Engineer: The target is a glutaredoxin domain-containing protein from Pentapetalae: MVAESAVVVVGRRGCCMSHVAKRLLQGLGANPAVFEVDDKCEDDVLVELRAAELPVVFVGGRWLGGLDRIMASHITGELTPLLKQAGALWL

The starting nanobody, numbered sequentially rather than by an antibody scheme, is: EVQLVESGGGLVQPGRSLTLSCAASGSIDDTYWMGWYRQAPGKQRELVAAIKLRLPIYADSVKGRFTISRDNAKNSIYLQMNSLRPEDTALYYCARSEERPFQPSYWGQGTQVTVSS

Structure prediction before any mutation:
């Protein structure tokens, strides 16, 4: 049985970088959803997600990285295999 | 072991409001991510809103329209849905994620929300 892993992008309200991450992941065959955090809650949410900054991407509940890490992995060609290994791609 | 029971679904006209409730059989400790997920016919189940402690997050598709909240005394979470659209039509599930955020270990049976003229 193959279970699909959810791809979640958590970002600041009104932040275009979250949508950049969304479009990149969609282009690779993932189905990401963008979630917004109110500015005043940002620090507390980062603590609860164990993340250093927003936006941050989770696949199946596991931290994948922020935008810089995602972009770097894409440029090196490593992002698609990562998503596939995590069960996040539609094939 | 936790059982989650959703209620409050129904048929409503576009632009109207609806409140979903989720009652738990065990304590809804606010240290777990609790969430509302929805699944429209022919689509994948998607997270709509989640809450841990007093920290909500919302899908961008529902921002400004939906509000998730918690009432620990009633062992319940809620989803207030305003300005409903036909695209919000789905089976709505309450779920609890334990170890991994947004990866539920427990699901309710779902409550249907239908938005049509």
């Amino acid at each position: 049985m193959v279970a699909e892993s959810a791809v979640v992008v958590v970002g600041r309200r009104g932040c275009c970088m979250s949508h950049v991450a969304k479009r990149l992941l969609q282009g690779l065959g993932a189905n990401p959803a963008v979630f917004e955090v109110d500015d005043k809650c940002e620090d507390d949410v980062l603590v609860e997600l164990r993340a250093a900054e927003l936006p941050v991407v989770f696949v199946g509940g596991r931290w994948l990285g922020g935008l810089d890490r995602i972009m770097a992995s894409h440029i090196t060609g490593e992002l698609t295999p990562l998503l596939k290994q995590a069960g996040a791609l539609w094939l | 072991e936790v059982q989650l029971v959703e209620s409050g679904g129904g048929l409503v006209q576009p632009g109207r409001s609806l409140t979903l409730s989720c009652a738990a059989s065990g304590s809804i400790d606010d240290t777990y991510w609790m969430g509302w997920y929805r699944q429209a016919p022919g689509k994948q189940r998607e997270l709509v809103a989640a809450i841990k402690l007093r920290l909500p997050i919302y899908a961008d598709s529902v921002k400004g329209r939906f509000t998730i909240s918690r009432d620990n005394a009633k062992n319940s979470i809620y989803l207030q849905m305003n300005s409903l659209r036909p695209e919000d039509t789905a089976l709505y599930y309450c779920a609890r994620s334990e170890e991994r955020p947004f990866q539920p270990s427990y699901w309710g049976q779902g409550t249907q929300v239908t938005v049509s003229s």

Analyst: All structures and outcomes here are computed rather than measured, with each effect resting on a prediction model's rating of the interface.

Engineer: What does L53K do in the binder's CDR2?

Analyst: Leu53 rests against the target's Glu48. The mutant is predicted to bind better and becomes the baseline. Lysine keeps that contact and adds a salt bridge to Glu48, which probably explains the gain.

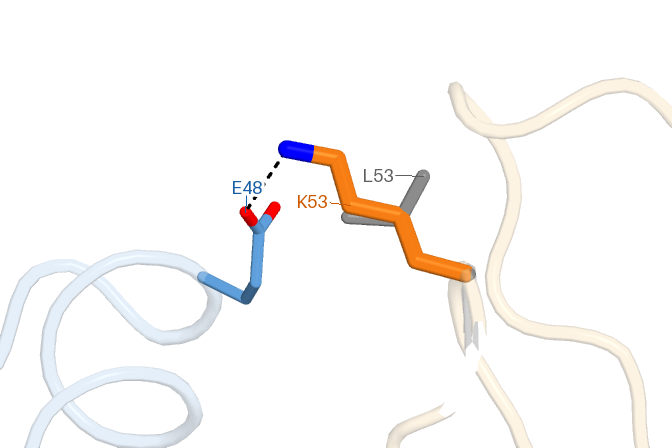
L53K beside target Glu48, with the old side chain gray, the new one orange and target residues blue. Throughout, dashed lines are the polar contacts of just the one model drawn; only those that persist from model to model count as bonds in the text.

Engineer: What about W33R with L55Y?

Analyst: Trp33 in CDR1 touches target Leu49, while Leu55 in CDR2 meets target Cys41, Asp44 and Val45. Computed binding goes down sharply, and the model cannot place the binder reliably. Arginine may suit Leu49 poorly, or tyrosine may be too bulky, but the effects cannot be separated.

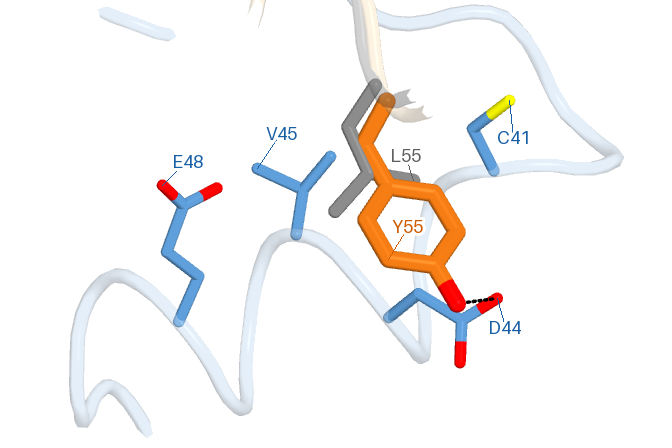
L55Y with target Cys41, Asp44, Val45 and Glu48.

Engineer: And K52V with L55N?

Analyst: Lys52 forms a salt bridge with target Glu48, and Leu55 lies on the patch just described. The pair is predicted to strengthen binding, so both join the baseline. Val52 still touches Glu48 without the bridge, and Asn55 keeps leucine's partners. Binder Trp33, Ile57 and Phe102 gain contacts with target Glu48, Val37 and Phe58 respectively, while binder Gln44 loses a hydrogen bond to target Asn31. Closer overall packing may be the reason, though neither change can be credited alone.

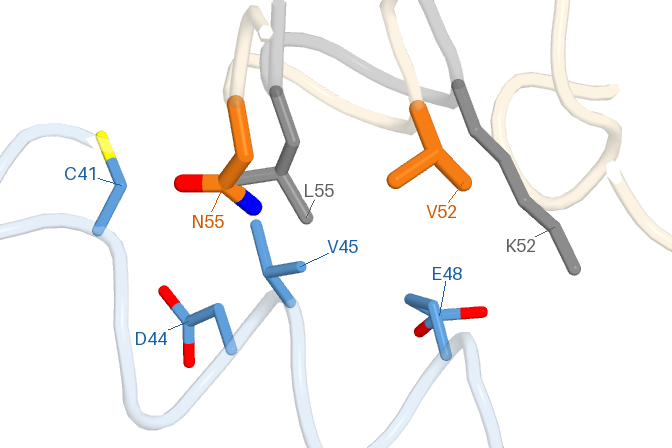
K52V and L55N with target Cys41, Asp44, Val45 and Glu48.

Engineer: How do W33M and A59F fare together?

Analyst: Trp33 now contacts target Glu48 and Leu49, and Ala59 sits against target Phe35. This mutant is predicted to bind far worse, with no dependable arrangement of the complex. Losing the broad tryptophan ring or crowding Phe35 could each be responsible.

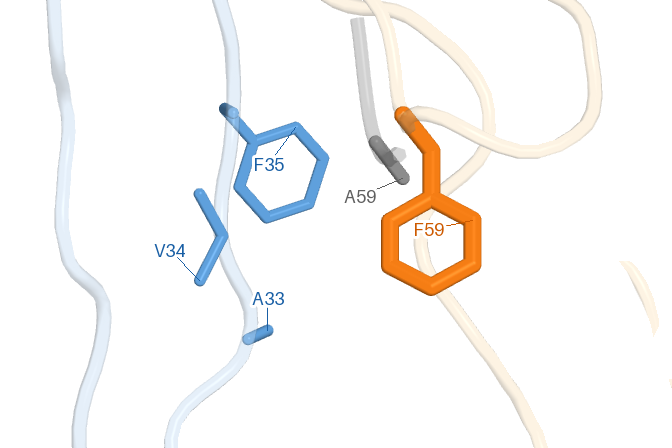
A59F with target Ala33, Val34 and Phe35.

Engineer: What happens with Y58I?

Analyst: Tyr58 makes a backbone-to-backbone hydrogen bond with target Glu36. The change is predicted to be advantageous and is carried forward. The bond remains, and neighboring Ile57 trades target Val37 for Val10. Isoleucine favors an extended backbone, which may suit this strand pairing.

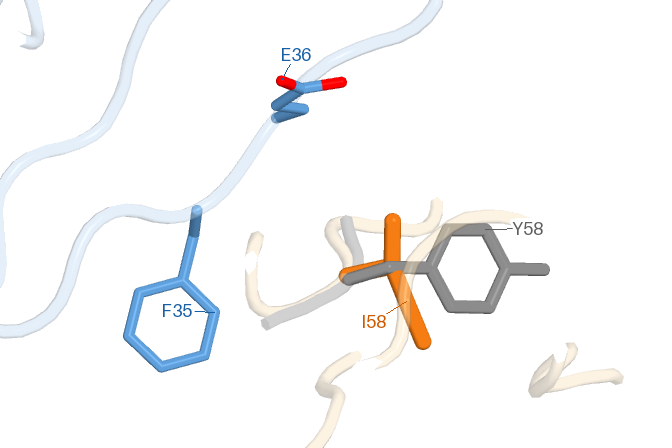
Y58I with target Phe35 and Glu36.

Engineer: And I58K at the same position?

Analyst: Ile58 holds that backbone bond to Glu36. Lysine is predicted to weaken binding. The bond survives, but binder Lys63 loses its contact and salt bridge with Glu36, perhaps displaced by the added positive charge.

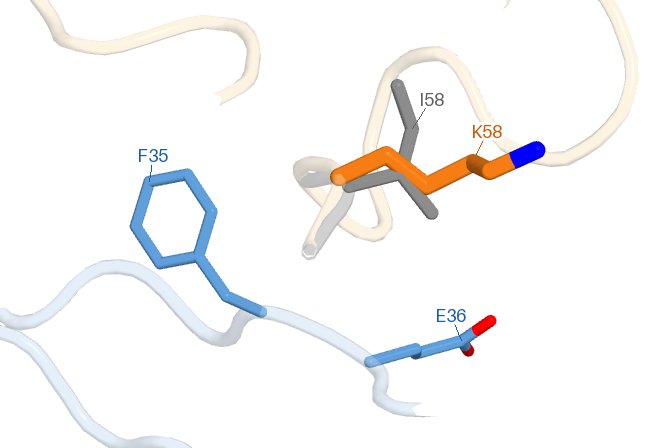
I58K with target Phe35 and Glu36.

Engineer: What if W33F accompanies I58V?

Analyst: Trp33 leans on target Leu49, and Ile58 pairs with target Glu36. By the model, this mutant is much less likely to bind, and its placement is uncertain. Every mutant replacing Trp33 fares badly, suggesting that the large ring matters, but each also carries a second change.

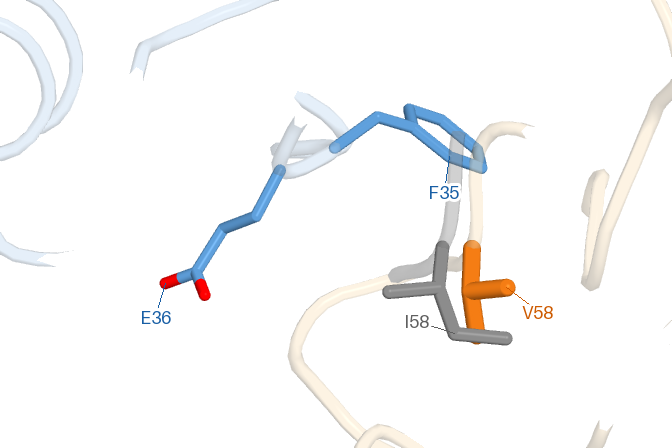
I58V with target Phe35 and Glu36.

Engineer: What does Q103M do in CDR3?

Analyst: Gln103 lies against target Gly60. The change is predicted to be tolerated, with binding about the same, so the baseline keeps glutamine. Methionine makes the same contact, which suggests the amide contributes little.

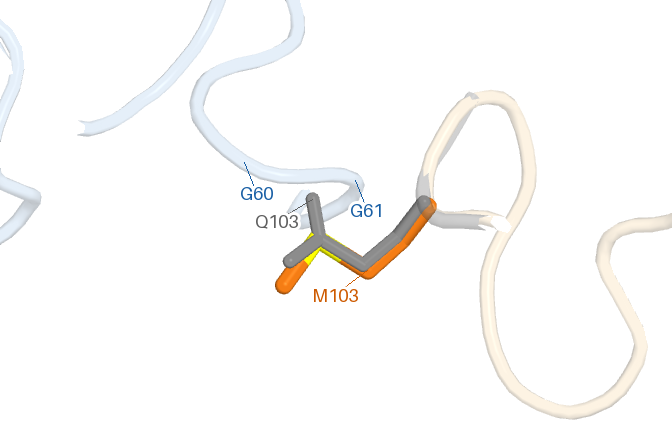
Q103M with target Gly60 and Gly61.

Engineer: How about I57H?

Analyst: Ile57 nestles against target Val10 and Phe35. Histidine is predicted to be highly damaging, and no trustworthy binding geometry emerges. A polar ring probably fits this hydrophobic patch poorly.

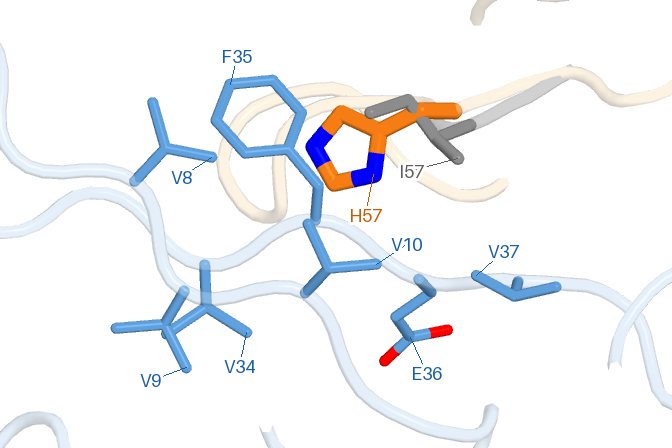
I57H laid onto the baseline's pose, with target residues including Val10 and Phe35.

Engineer: And V52T?

Analyst: Val52 touches target Glu48. Computed binding goes down steeply. Threonine hydrogen-bonds to Glu48, but binder Lys53 loses its contact and salt bridge there, and binder Ile57 leaves target Val10. Binder Lys63 also ends up near the like-charged target Arg13. The hydroxyl may draw Glu48 away from a more useful partner, so an added hydrogen bond need not be a net gain.

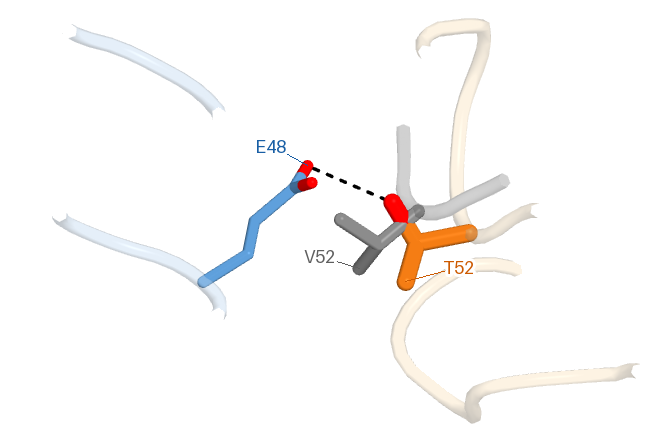
V52T with target Glu48.

Engineer: What comes of I57L?

Analyst: Ile57 contacts target Val10 and Phe35. The mutant is predicted to bind much worse. Leucine keeps Phe35 but reaches target Val45 instead of Val10, and binder Ile58 loses its backbone bond to target Glu36. A new salt bridge from binder Asp60 to target Lys22 apparently cannot compensate. Since leucine is also hydrophobic, side-chain shape seems to matter here.

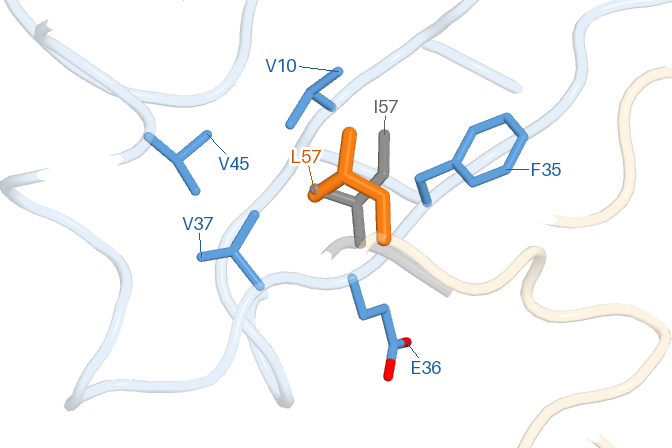
I57L with target Val10, Phe35, Glu36, Val37 and Val45.

Engineer: What about R100Q plus P101T?

Analyst: Arg100 touches target Gly61 and the like-charged Arg62, while Pro101 rests on target Leu49 and Phe58. The pair is predicted to weaken binding greatly, leaving the binder's position unresolved. Any relief of charge repulsion may be outweighed by losing proline's rigidity or arginine's packing.

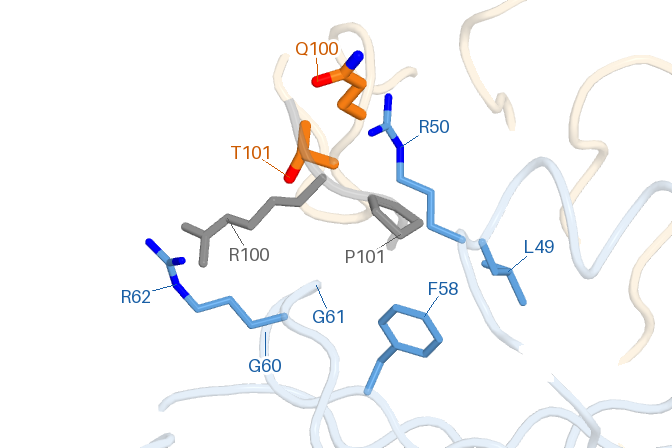
R100Q and P101T laid onto the baseline's pose, near target Leu49, Phe58, Gly61 and Arg62.

Engineer: How does P56H turn out?

Analyst: Pro56 in CDR2 only grazes target Glu36, Val37 and Cys41. The model makes this mutant far less likely to bind. Histidine finds no stable partner. Despite new contacts elsewhere, binder Asn55 loses target Val45, Ile57 loses target Val10, and Ile58 loses its backbone bond. Proline probably holds its neighbors in position.

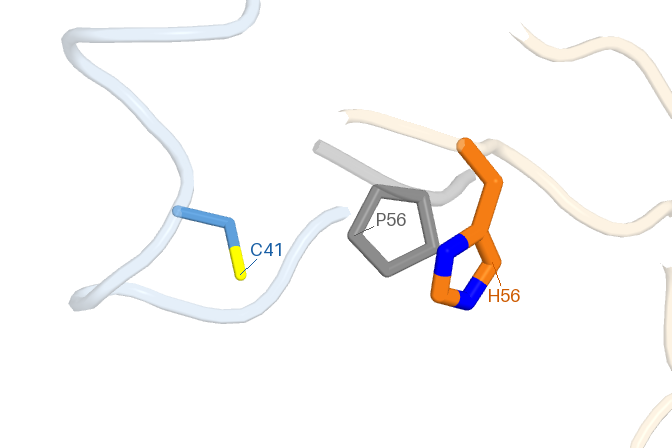
P56H with target Cys41.

Engineer: And K53Y?

Analyst: Lys53 forms its salt bridge with target Glu48. Tyrosine is predicted to be very damaging, and the model settles on no clear complex. Lost charge is probably only part of the reason, since the starting design docks with uncharged leucine here. The ring's bulk may also interfere.

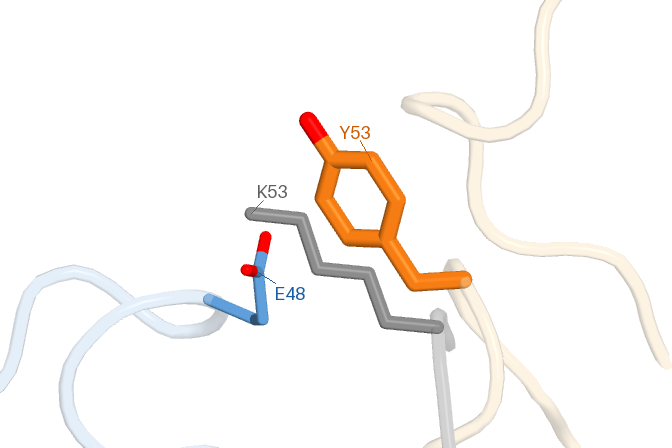
K53Y with target Glu48.

Engineer: What does P101G do?

Analyst: Pro101 sits on target Leu49 and Phe58. Computed binding goes far down, with no reliable structure to inspect. Glycine likely removes hydrophobic contact and loosens CDR3.

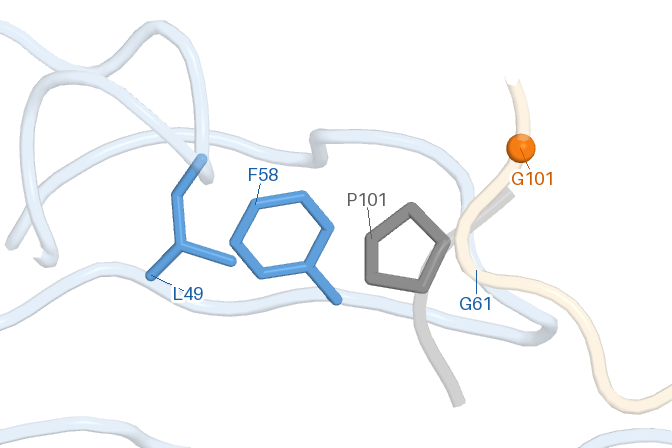
P101G laid onto the baseline's pose, with target Leu49, Phe58 and Gly61.

Engineer: What about P56R?

Analyst: Pro56 has just its light contact with target Glu36, Val37 and Cys41. This mutant is predicted to bind far worse. Arginine makes no lasting contact, and as with histidine, the binder loses its hold on target Val10 and the Ile58 backbone bond. That again points to a shaping role for proline.

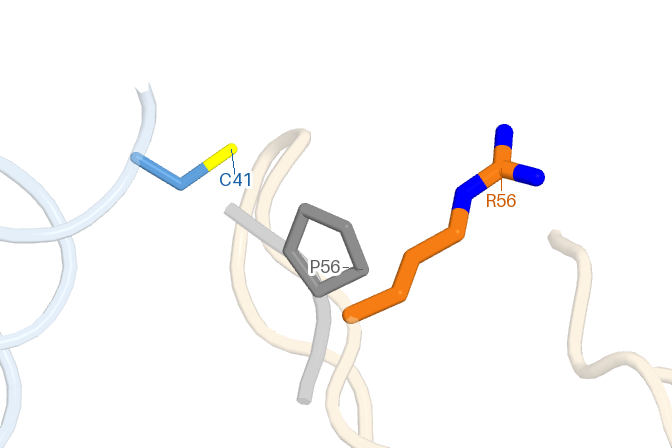
P56R with target Cys41.

Engineer: And R100Y with Q103Y?

Analyst: Arg100 meets target Gly61 and Arg62, and Gln103 meets target Gly60. Together the changes are predicted to weaken binding severely. Tyr100 moves onto target Leu49 and Phe58, Tyr103 hydrogen-bonds to the Gly61 backbone, and binder Glu99 gains a salt bridge with target Arg50. However, binder Pro101 loses Leu49 and Phe58, and Ile57 loses target Val10. Tyrosine may displace a better-fitting proline, though neither change is isolated.

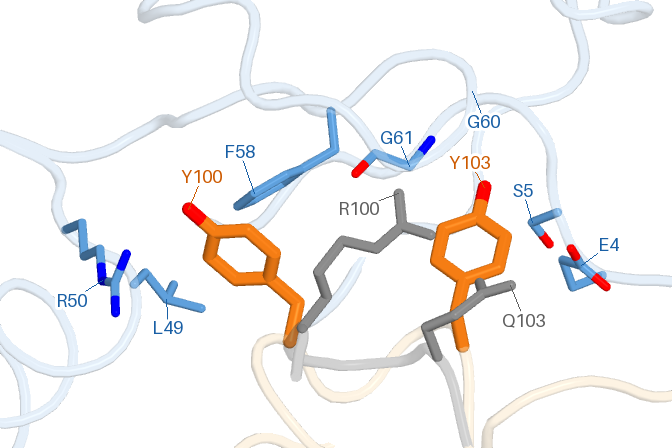
R100Y and Q103Y, with the old binder laid onto the new pose, near target Leu49, Arg50, Phe58 and Gly61.

Engineer: Which design comes out best overall?

Analyst: The one carrying K52V, L53K, L55N and Y58I, which has a confidently modelled interface and is predicted to bind far better than the start: EVQLVESGGGLVQPGRSLTLSCAASGSIDDTYWMGWYRQAPGKQRELVAAIVKRNPIIADSVKGRFTISRDNAKNSIYLQMNSLRPEDTALYYCARSEERPFQPSYWGQGTQVTVSS

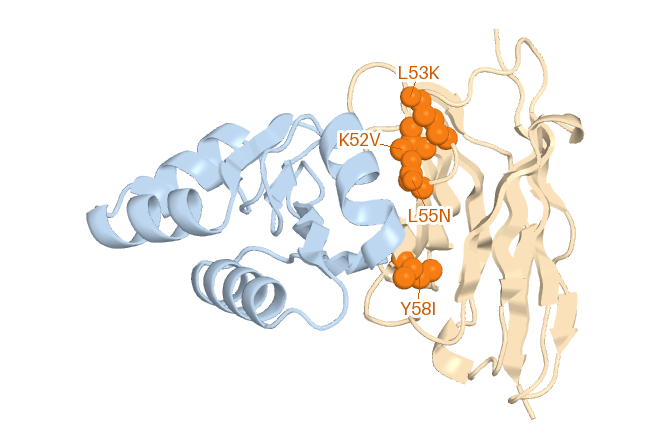
The final complex, with the target pale blue, the binder pale orange and side chains that differ from the start as orange spheres.

Engineer: What does this target want from a binder?

Analyst: At target Glu48, the predictions favor a positive Lys53 beside a small, nonpolar Val52, with Asn55 against target Cys41 and Val45. Along the target's strands, they favor Ile57 on Val10 and Phe35, apparently positioned by binder Pro56. Binder Ile58 and Asp60 supply backbone bonds to target Glu36 and Val34, and Lys63 adds a salt bridge. The hydrophobic surface around target Leu49 and Phe58 takes the rings of binder Trp33, Pro101 and Phe102, while position 103 accepts glutamine or methionine.

In the binder, the predictions argue against replacing Pro56 or Pro101, reshaping Ile57, or placing threonine at 52, tyrosine at 53 or lysine at 58. Replacing Trp33 or adding aromatic bulk at 55, 59, 100 or 103 also looks unfavorable, though that evidence comes only from paired changes.